How does a protein grip a helical surface where acids and lysines sit side by side with small, greasy residues? Charged groups give up water reluctantly unless they find partners, while nonpolar patches need a close fit. Our target, an ABM domain-containing protein from Gammaproteobacteria, poses both problems at once.

Here is the target: MIGIMVQLYPKKGHEDLVQAEMKKFASTCVENESGTLMYTIVKDDTGMLGTMELYSDEKALQVHAKTDYHDELGALLKPYVEKASINRFHVLHHPTA

And here is our starting nanobody: QVQLVESGGGLVQAGGSLRLSCAASGFTGRIRLTAWYRQAPGKEREWVAAIATSTGYTRYADSVKGRFTISRDNAKNTVYLQMNSLKPEDTAVYYCNVGADYDVIGYEDYWGQGTQVTVSA

This is the structural model for those sequences.
């Protein structure tokens, strides 16, 4: 199980647009990718936008990264995002209730 | 070695057309996205257009919609920008930008050297 955390840096004045597009994308991922266990859009205490993601294994992450709508989101957001910061984790324990 | 080579720039009168090319070579990862940017003297670089490699999905800046068309020849690894109805305000250095996979989650942007477009009144 692989965890991903992303910090997104929207350009000034485009924060709401980026947030809205990321929410739609997150729903699309979970609905269409059986190996994408979580795709949650988050904001930290400073208001910085990000994601918390879980994938069942490396293959599931590769499936997610190569979807057509992943590439289309990249094209859609290109003018509105300055950079993204990505951190990868091996999940040691993920209990379900 | 990754190379991006822009060509097709030049001097043209207002109302004219130019076709820019961006030829990509030396990539070991999958090319996901290609974009055109431009920078006019004394201005910040601005995004112009983008195309997603897998689907051909395109996006345009409002200032160029209906006048510019981005397209891709996957066999040649080349992206084109057809620029019609050119205006003096389109005068800029045009840059090719390619986003490609580096590893599973790695993603890097590569930039060309730029090609000058000058539109005279």

Residues are numbered sequentially along each chain, not by an antibody scheme. Every structure and every effect on binding here comes from computation, not from experiment.

At the start, the binder's CDR1 and CDR2 loops lie along the target's helical stretch from D68 to K78, while CDR3 reaches target I4, L61 and R88. Each step makes substitutions in the binder, working from the best design so far.

## Step 1: CDR2 and CDR3 together

Due to Y57T+V104I+I105V, the predicted interaction is undermined. Beforehand, binder Y57 rests against target E72 and A75, V104 against E58, L61 and Q62, and I105 against I4, L61 and R88. The variant has no reliable pose, so we cannot say which substitution is responsible. We keep the starting design.

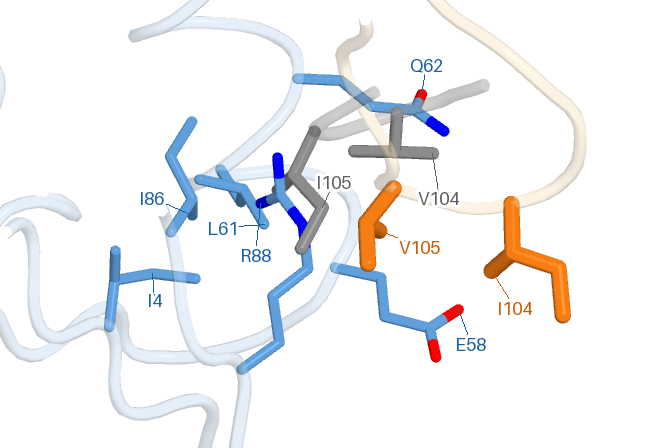
V104I and I105V near target I4, L61, Q62 and R88, with old side chains gray, new ones orange and target residues blue. In every panel, a dashed line is a polar contact in that particular model; the description keeps to bonds found in a majority of the models.

## Step 2: Position 33

In terms of predicted binding, L33I is an improvement on the starting design. The leucine lies against target G74 and K78; the isoleucine keeps G74 and trades K78 for A75. Branching nearer the backbone may suit the shallow surface that glycine and alanine leave on a helix. We carry I33 forward.

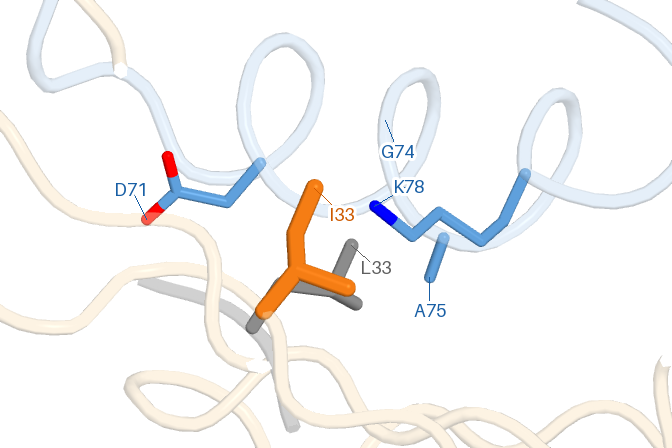
L33I beside target G74, A75 and K78.

## Step 3: Positions 57 and 105

Relative to the best design so far, Y57F+I105G weakens the modelled association. Phenylalanine still covers target E72 and A75, but glycine gives up the isoleucine's hold on I4, L61 and R88. That vacated patch is the likelier cause, although contacts also shift elsewhere and neither substitution is tested alone. We drop both.

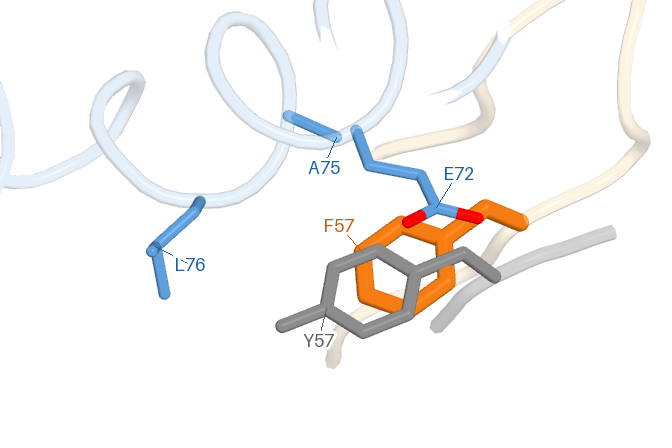
Y57F beside target E72, A75 and L76.

## Step 4: Positions 35 and 105

With A35E+I105S, the predicted interaction is severely undermined. Binder A35 starts out against target K78, so a glutamate might seem a natural partner, but it needs more room. Serine, meanwhile, is small and polar for the patch around target I4 and L61. No dependable pose emerges to test either explanation, and we discard the pair.

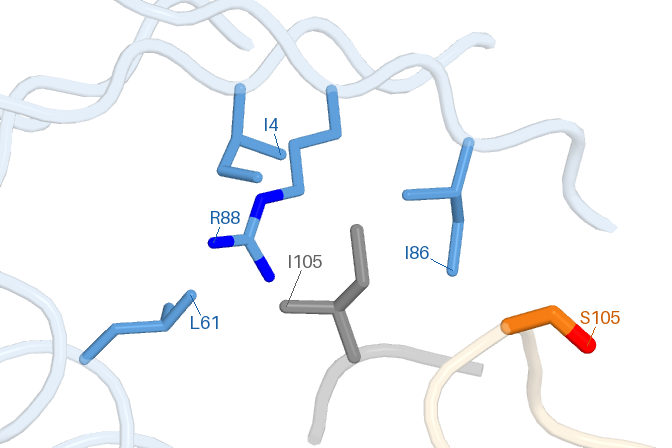
I105S, laid onto the earlier design's pose, with target I4, L61, I86 and R88.

## Step 5: Positions 54 and 57

S54D+Y57T is a large setback for predicted binding. Binder S54 hydrogen-bonds to target D71, so aspartate would put acid next to acid, while threonine removes the ring covering E72 and A75. Either could hurt, but the model cannot place this variant with confidence. Neither is kept.

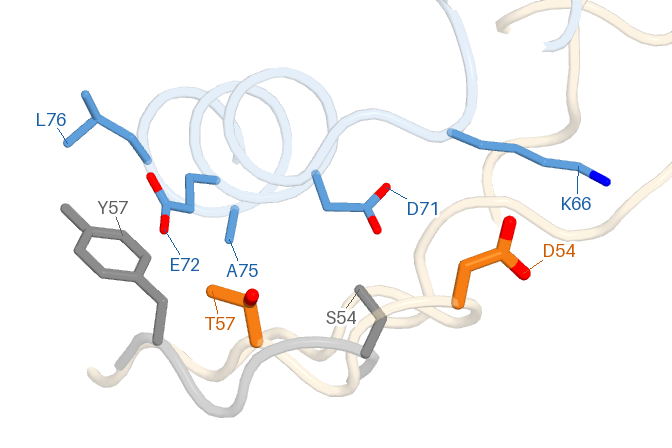
S54D and Y57T near target D71, E72 and A75.

## Step 6: Positions 51 and 97

Against the best design so far, I51T+N97G greatly weakens the computed association. Binder I51 only grazes target A75, whereas N97 hydrogen-bonds to K78, which a glycine has no side chain to do. Both substitutions might also unsettle the nanobody's own structure. With no trustworthy pose, the cause stays open, and we leave both behind.

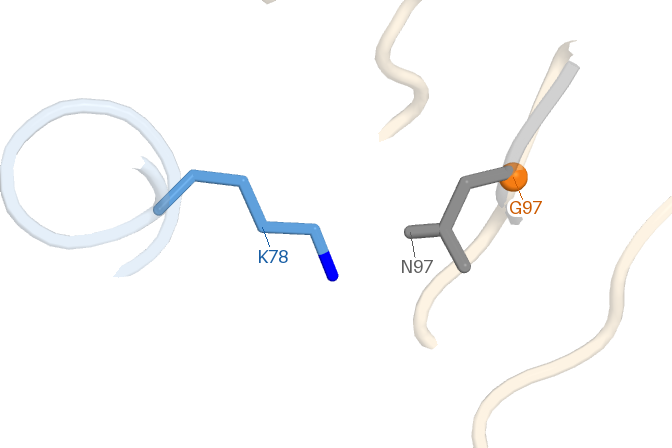
N97G, laid onto the earlier design's pose, with target K78.

## Step 7: Positions 55 and 102

T55S+Y102V leaves the predicted interaction essentially undisturbed. Serine, like threonine, touches target D68 and E72 and hydrogen-bonds to E72, so the methyl group looks dispensable. Neither residue at binder position 102 has a steady target contact. A few contacts appear elsewhere without evident benefit, and the best design so far stands.

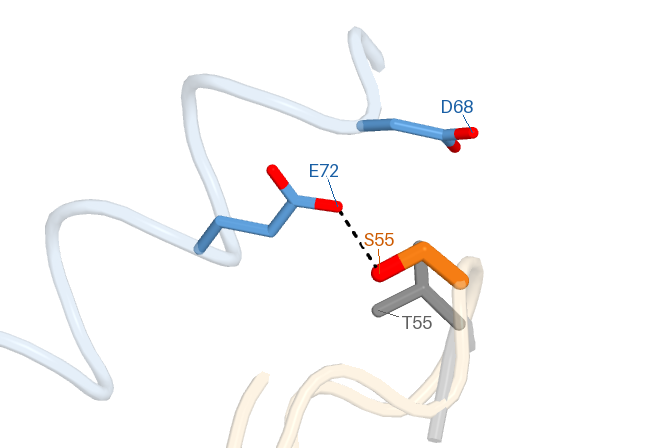
T55S beside target D68 and E72.

## Step 8: Position 32

For predicted binding, R32I is a step backward. The arginine hydrogen-bonds to target H70 and forms a salt bridge with D71; the isoleucine merely brushes D71. A hydrocarbon cannot replace those polar interactions, which probably explains the loss. We keep R32.

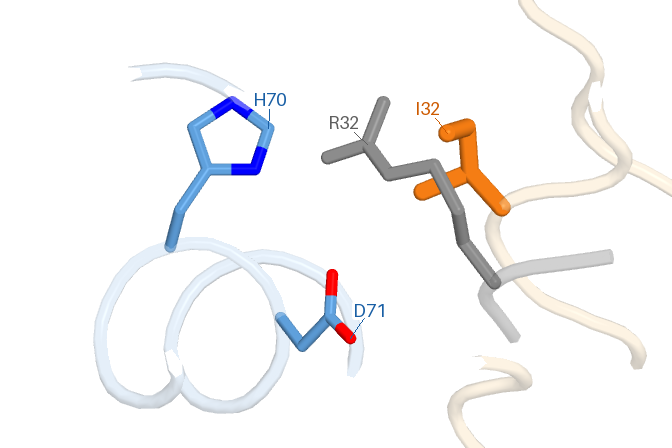
R32I beside target H70 and D71.

## Step 9: Position 55 again

Relative to the best design so far, T55V does not appreciably alter the modelled association. Valine keeps threonine's shape and its contact with target D68, but loses E72, hydrogen bond included. That bond apparently contributes little, perhaps because water serves the glutamate just as well. T55 stays.

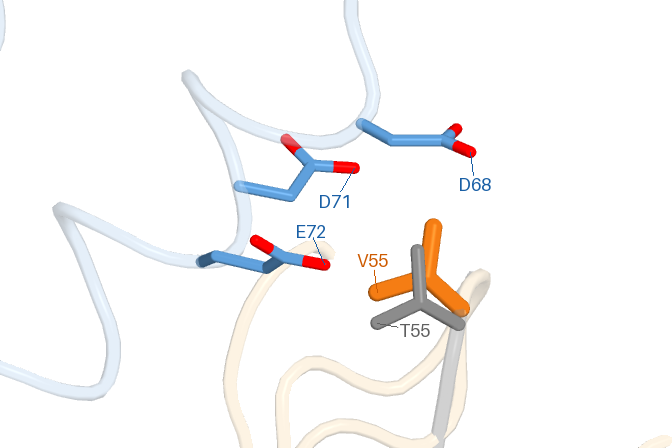
T55V beside target D68, D71 and E72.

## Step 10: Positions 35, 52 and 59

Due to A35W+A52Y+R59V, the predicted interaction is badly undermined. The binder's alanines sit close to the helix, A35 by target K78 and A52 by D71 and E72, where large rings could well clash. Valine also removes the arginine that reaches target L76 and Y80. No credible pose remains to tell these effects apart, and all three are dropped.

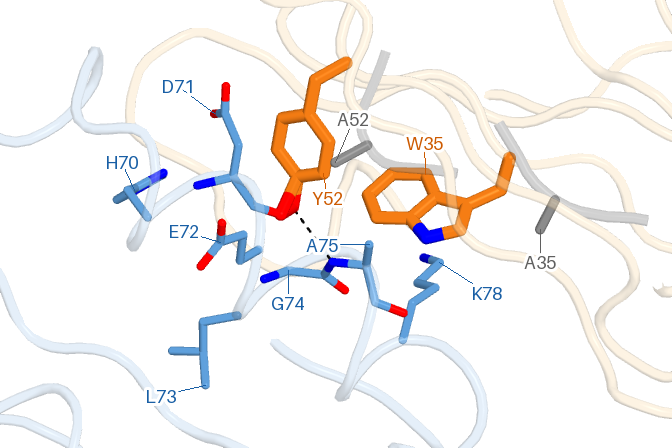
A35W and A52Y along the target helix, including D71, E72 and K78.

## Step 11: Position 59

In terms of computed binding, R59L is a long step backward. Arginine lies against target L76 and hydrogen-bonds to Y80. Leucine keeps L76 and adds A75, but loses the bond. Nonpolar contact alone seems insufficient here, so arginine's reach and polar tip probably matter. We retain R59.

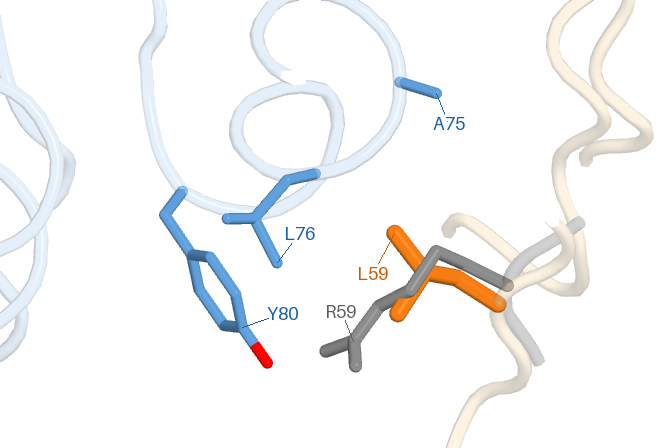
R59L beside target A75, L76 and Y80.

## Step 12: Position 30

Compared with the best design so far, R30W weakens the predicted association. The arginine's salt bridge with target D71 gives way to a tryptophan resting on K66. Together with step 8, this suggests that D71 is best served by having both binder arginines nearby. R30 remains.

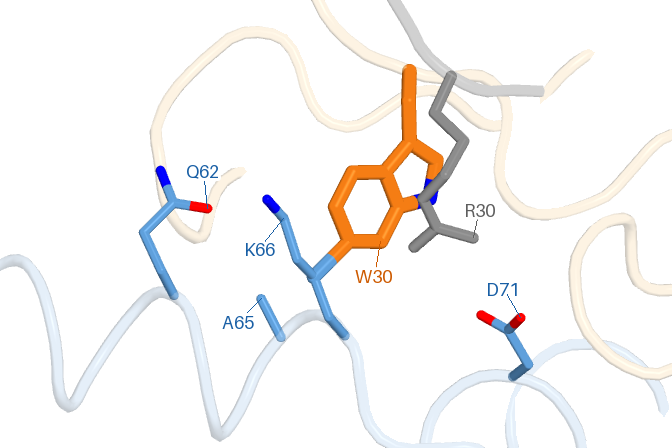
R30W near target A65, K66 and D71.

## Step 13: Positions 99 and 106

With G99L+G106H, the modelled interaction is reinforced. Neither glycine has a steady target contact, and the new side chains only skim the surface, leucine at target K78 and histidine at I86. Binder I105, however, now also packs against I86. Replacing two flexible glycines may steady CDR3, though we cannot divide the credit. Both go forward.

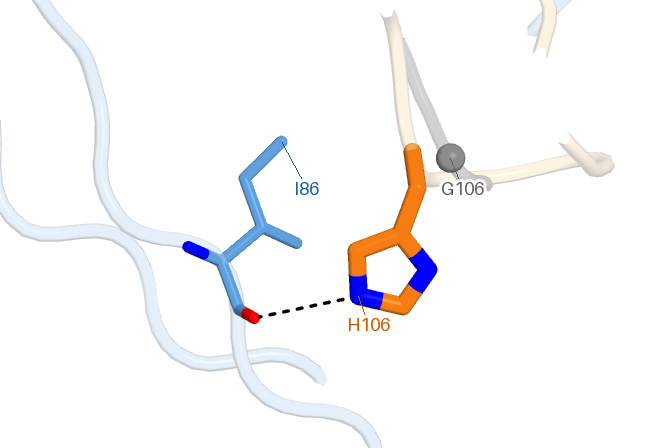
G106H beside target I86.

## Step 14: Positions 52 and 53

In predicted binding, A52V+T53P improves on the best design so far. Valine meets target D71 and E72 just as alanine does, and binder position 53 stays off the target. Binder R32 gains packing against D71, while S54 loses its hydrogen bond there and T55 its packing on E72. These contacts do not clearly explain the gain; proline may stiffen the loop. We adopt both.

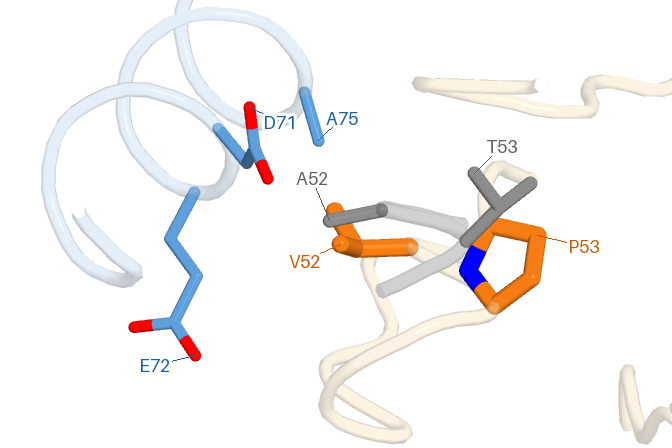
A52V and T53P near target D71, E72 and A75.

## Step 15: Position 57

Relative to the best design so far, Y57H weakens the computed association. Histidine keeps touching target E72 and adds a hydrogen bond to it, but loses A75. Although neighbouring binder residues gain contacts, the larger ring's coverage seems to be worth more. We keep Y57.

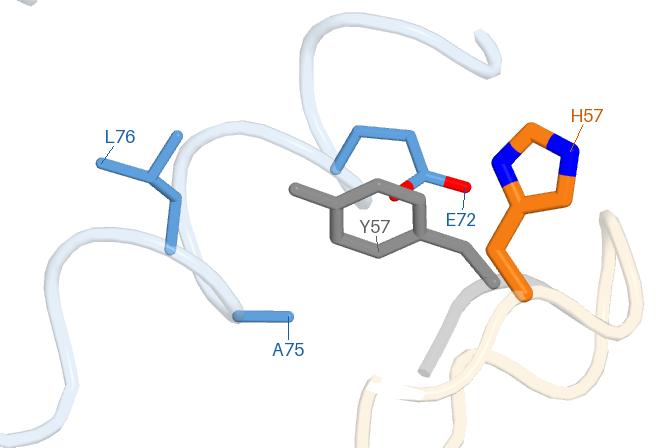
Y57H beside target E72, A75 and L76.

## Step 16: Positions 34, 99 and 102

Due to T34M+L99V+Y102V, the predicted interaction is reinforced. None of the outgoing residues holds a steady target contact, and of the newcomers only V99 grazes K78. Elsewhere, binder Y107 now meets target H70, and T55 regains its packing on E72. The benefit may be indirect, through loop shape, and no single substitution can claim it. All three are kept.

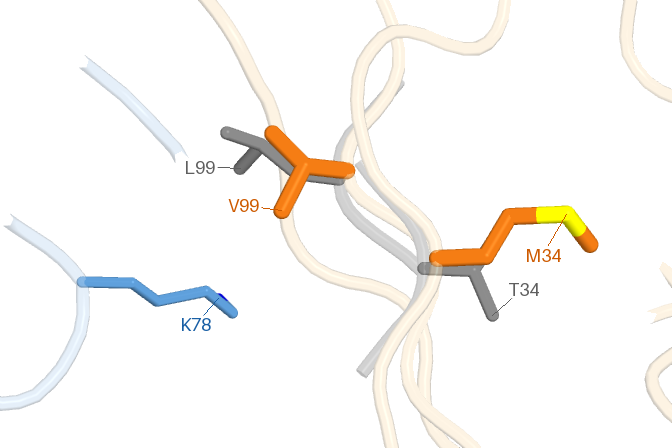
T34M and L99V, shown with target K78.

## The final design

That last variant is the best overall, with a confidently modelled interface and predicted binding far better than at the start. It carries L33I+T34M+A52V+T53P+G99V+Y102V+G106H.

Its sequence is: QVQLVESGGGLVQAGGSLRLSCAASGFTGRIRIMAWYRQAPGKEREWVAAIVPSTGYTRYADSVKGRFTISRDNAKNTVYLQMNSLKPEDTAVYYCNVVADVDVIHYEDYWGQGTQVTVSA

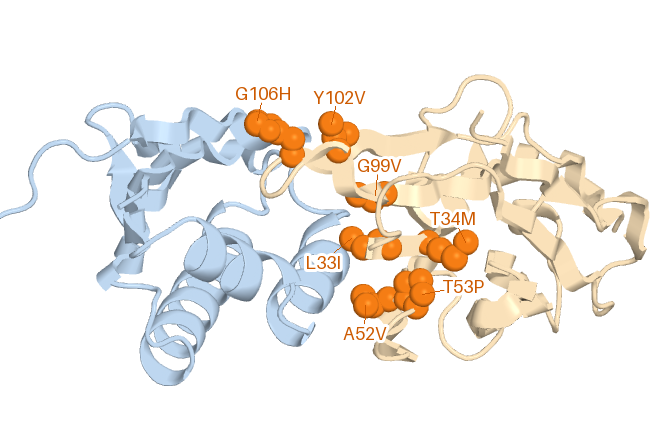
The final complex, with the target pale blue, the binder pale orange and side chains that differ from the start as orange spheres.

So what does this target want? The predictions favor positive charge at target D71, supplied by binder R30 and R32, with R32 also hydrogen-bonding to H70. They favor branched hydrophobic side chains, I33 over target G74 and A75 and I105 on I4, L61, I86 and R88, and a broad aromatic ring, Y57, across E72 and A75. Arginine is strongly preferred to leucine at binder position 59, beside target L76, although its bond to Y80 is absent from the final model. Target K78 stays partnered by binder Y37, N97 and D109, none of them tested alone.

The predictions disfavor trading those arginines for nonpolar residues or swapping Y57 for histidine. More tentatively, since the substitutions came in groups, they argue against shrinking I105, removing N97, putting an acid at binder position 54, or crowding positions 35 and 52 with large side chains. Position 55 tolerates small alternatives, and loop residues with little target contact are worth exploring, since they may help position the side chains that carry the interface.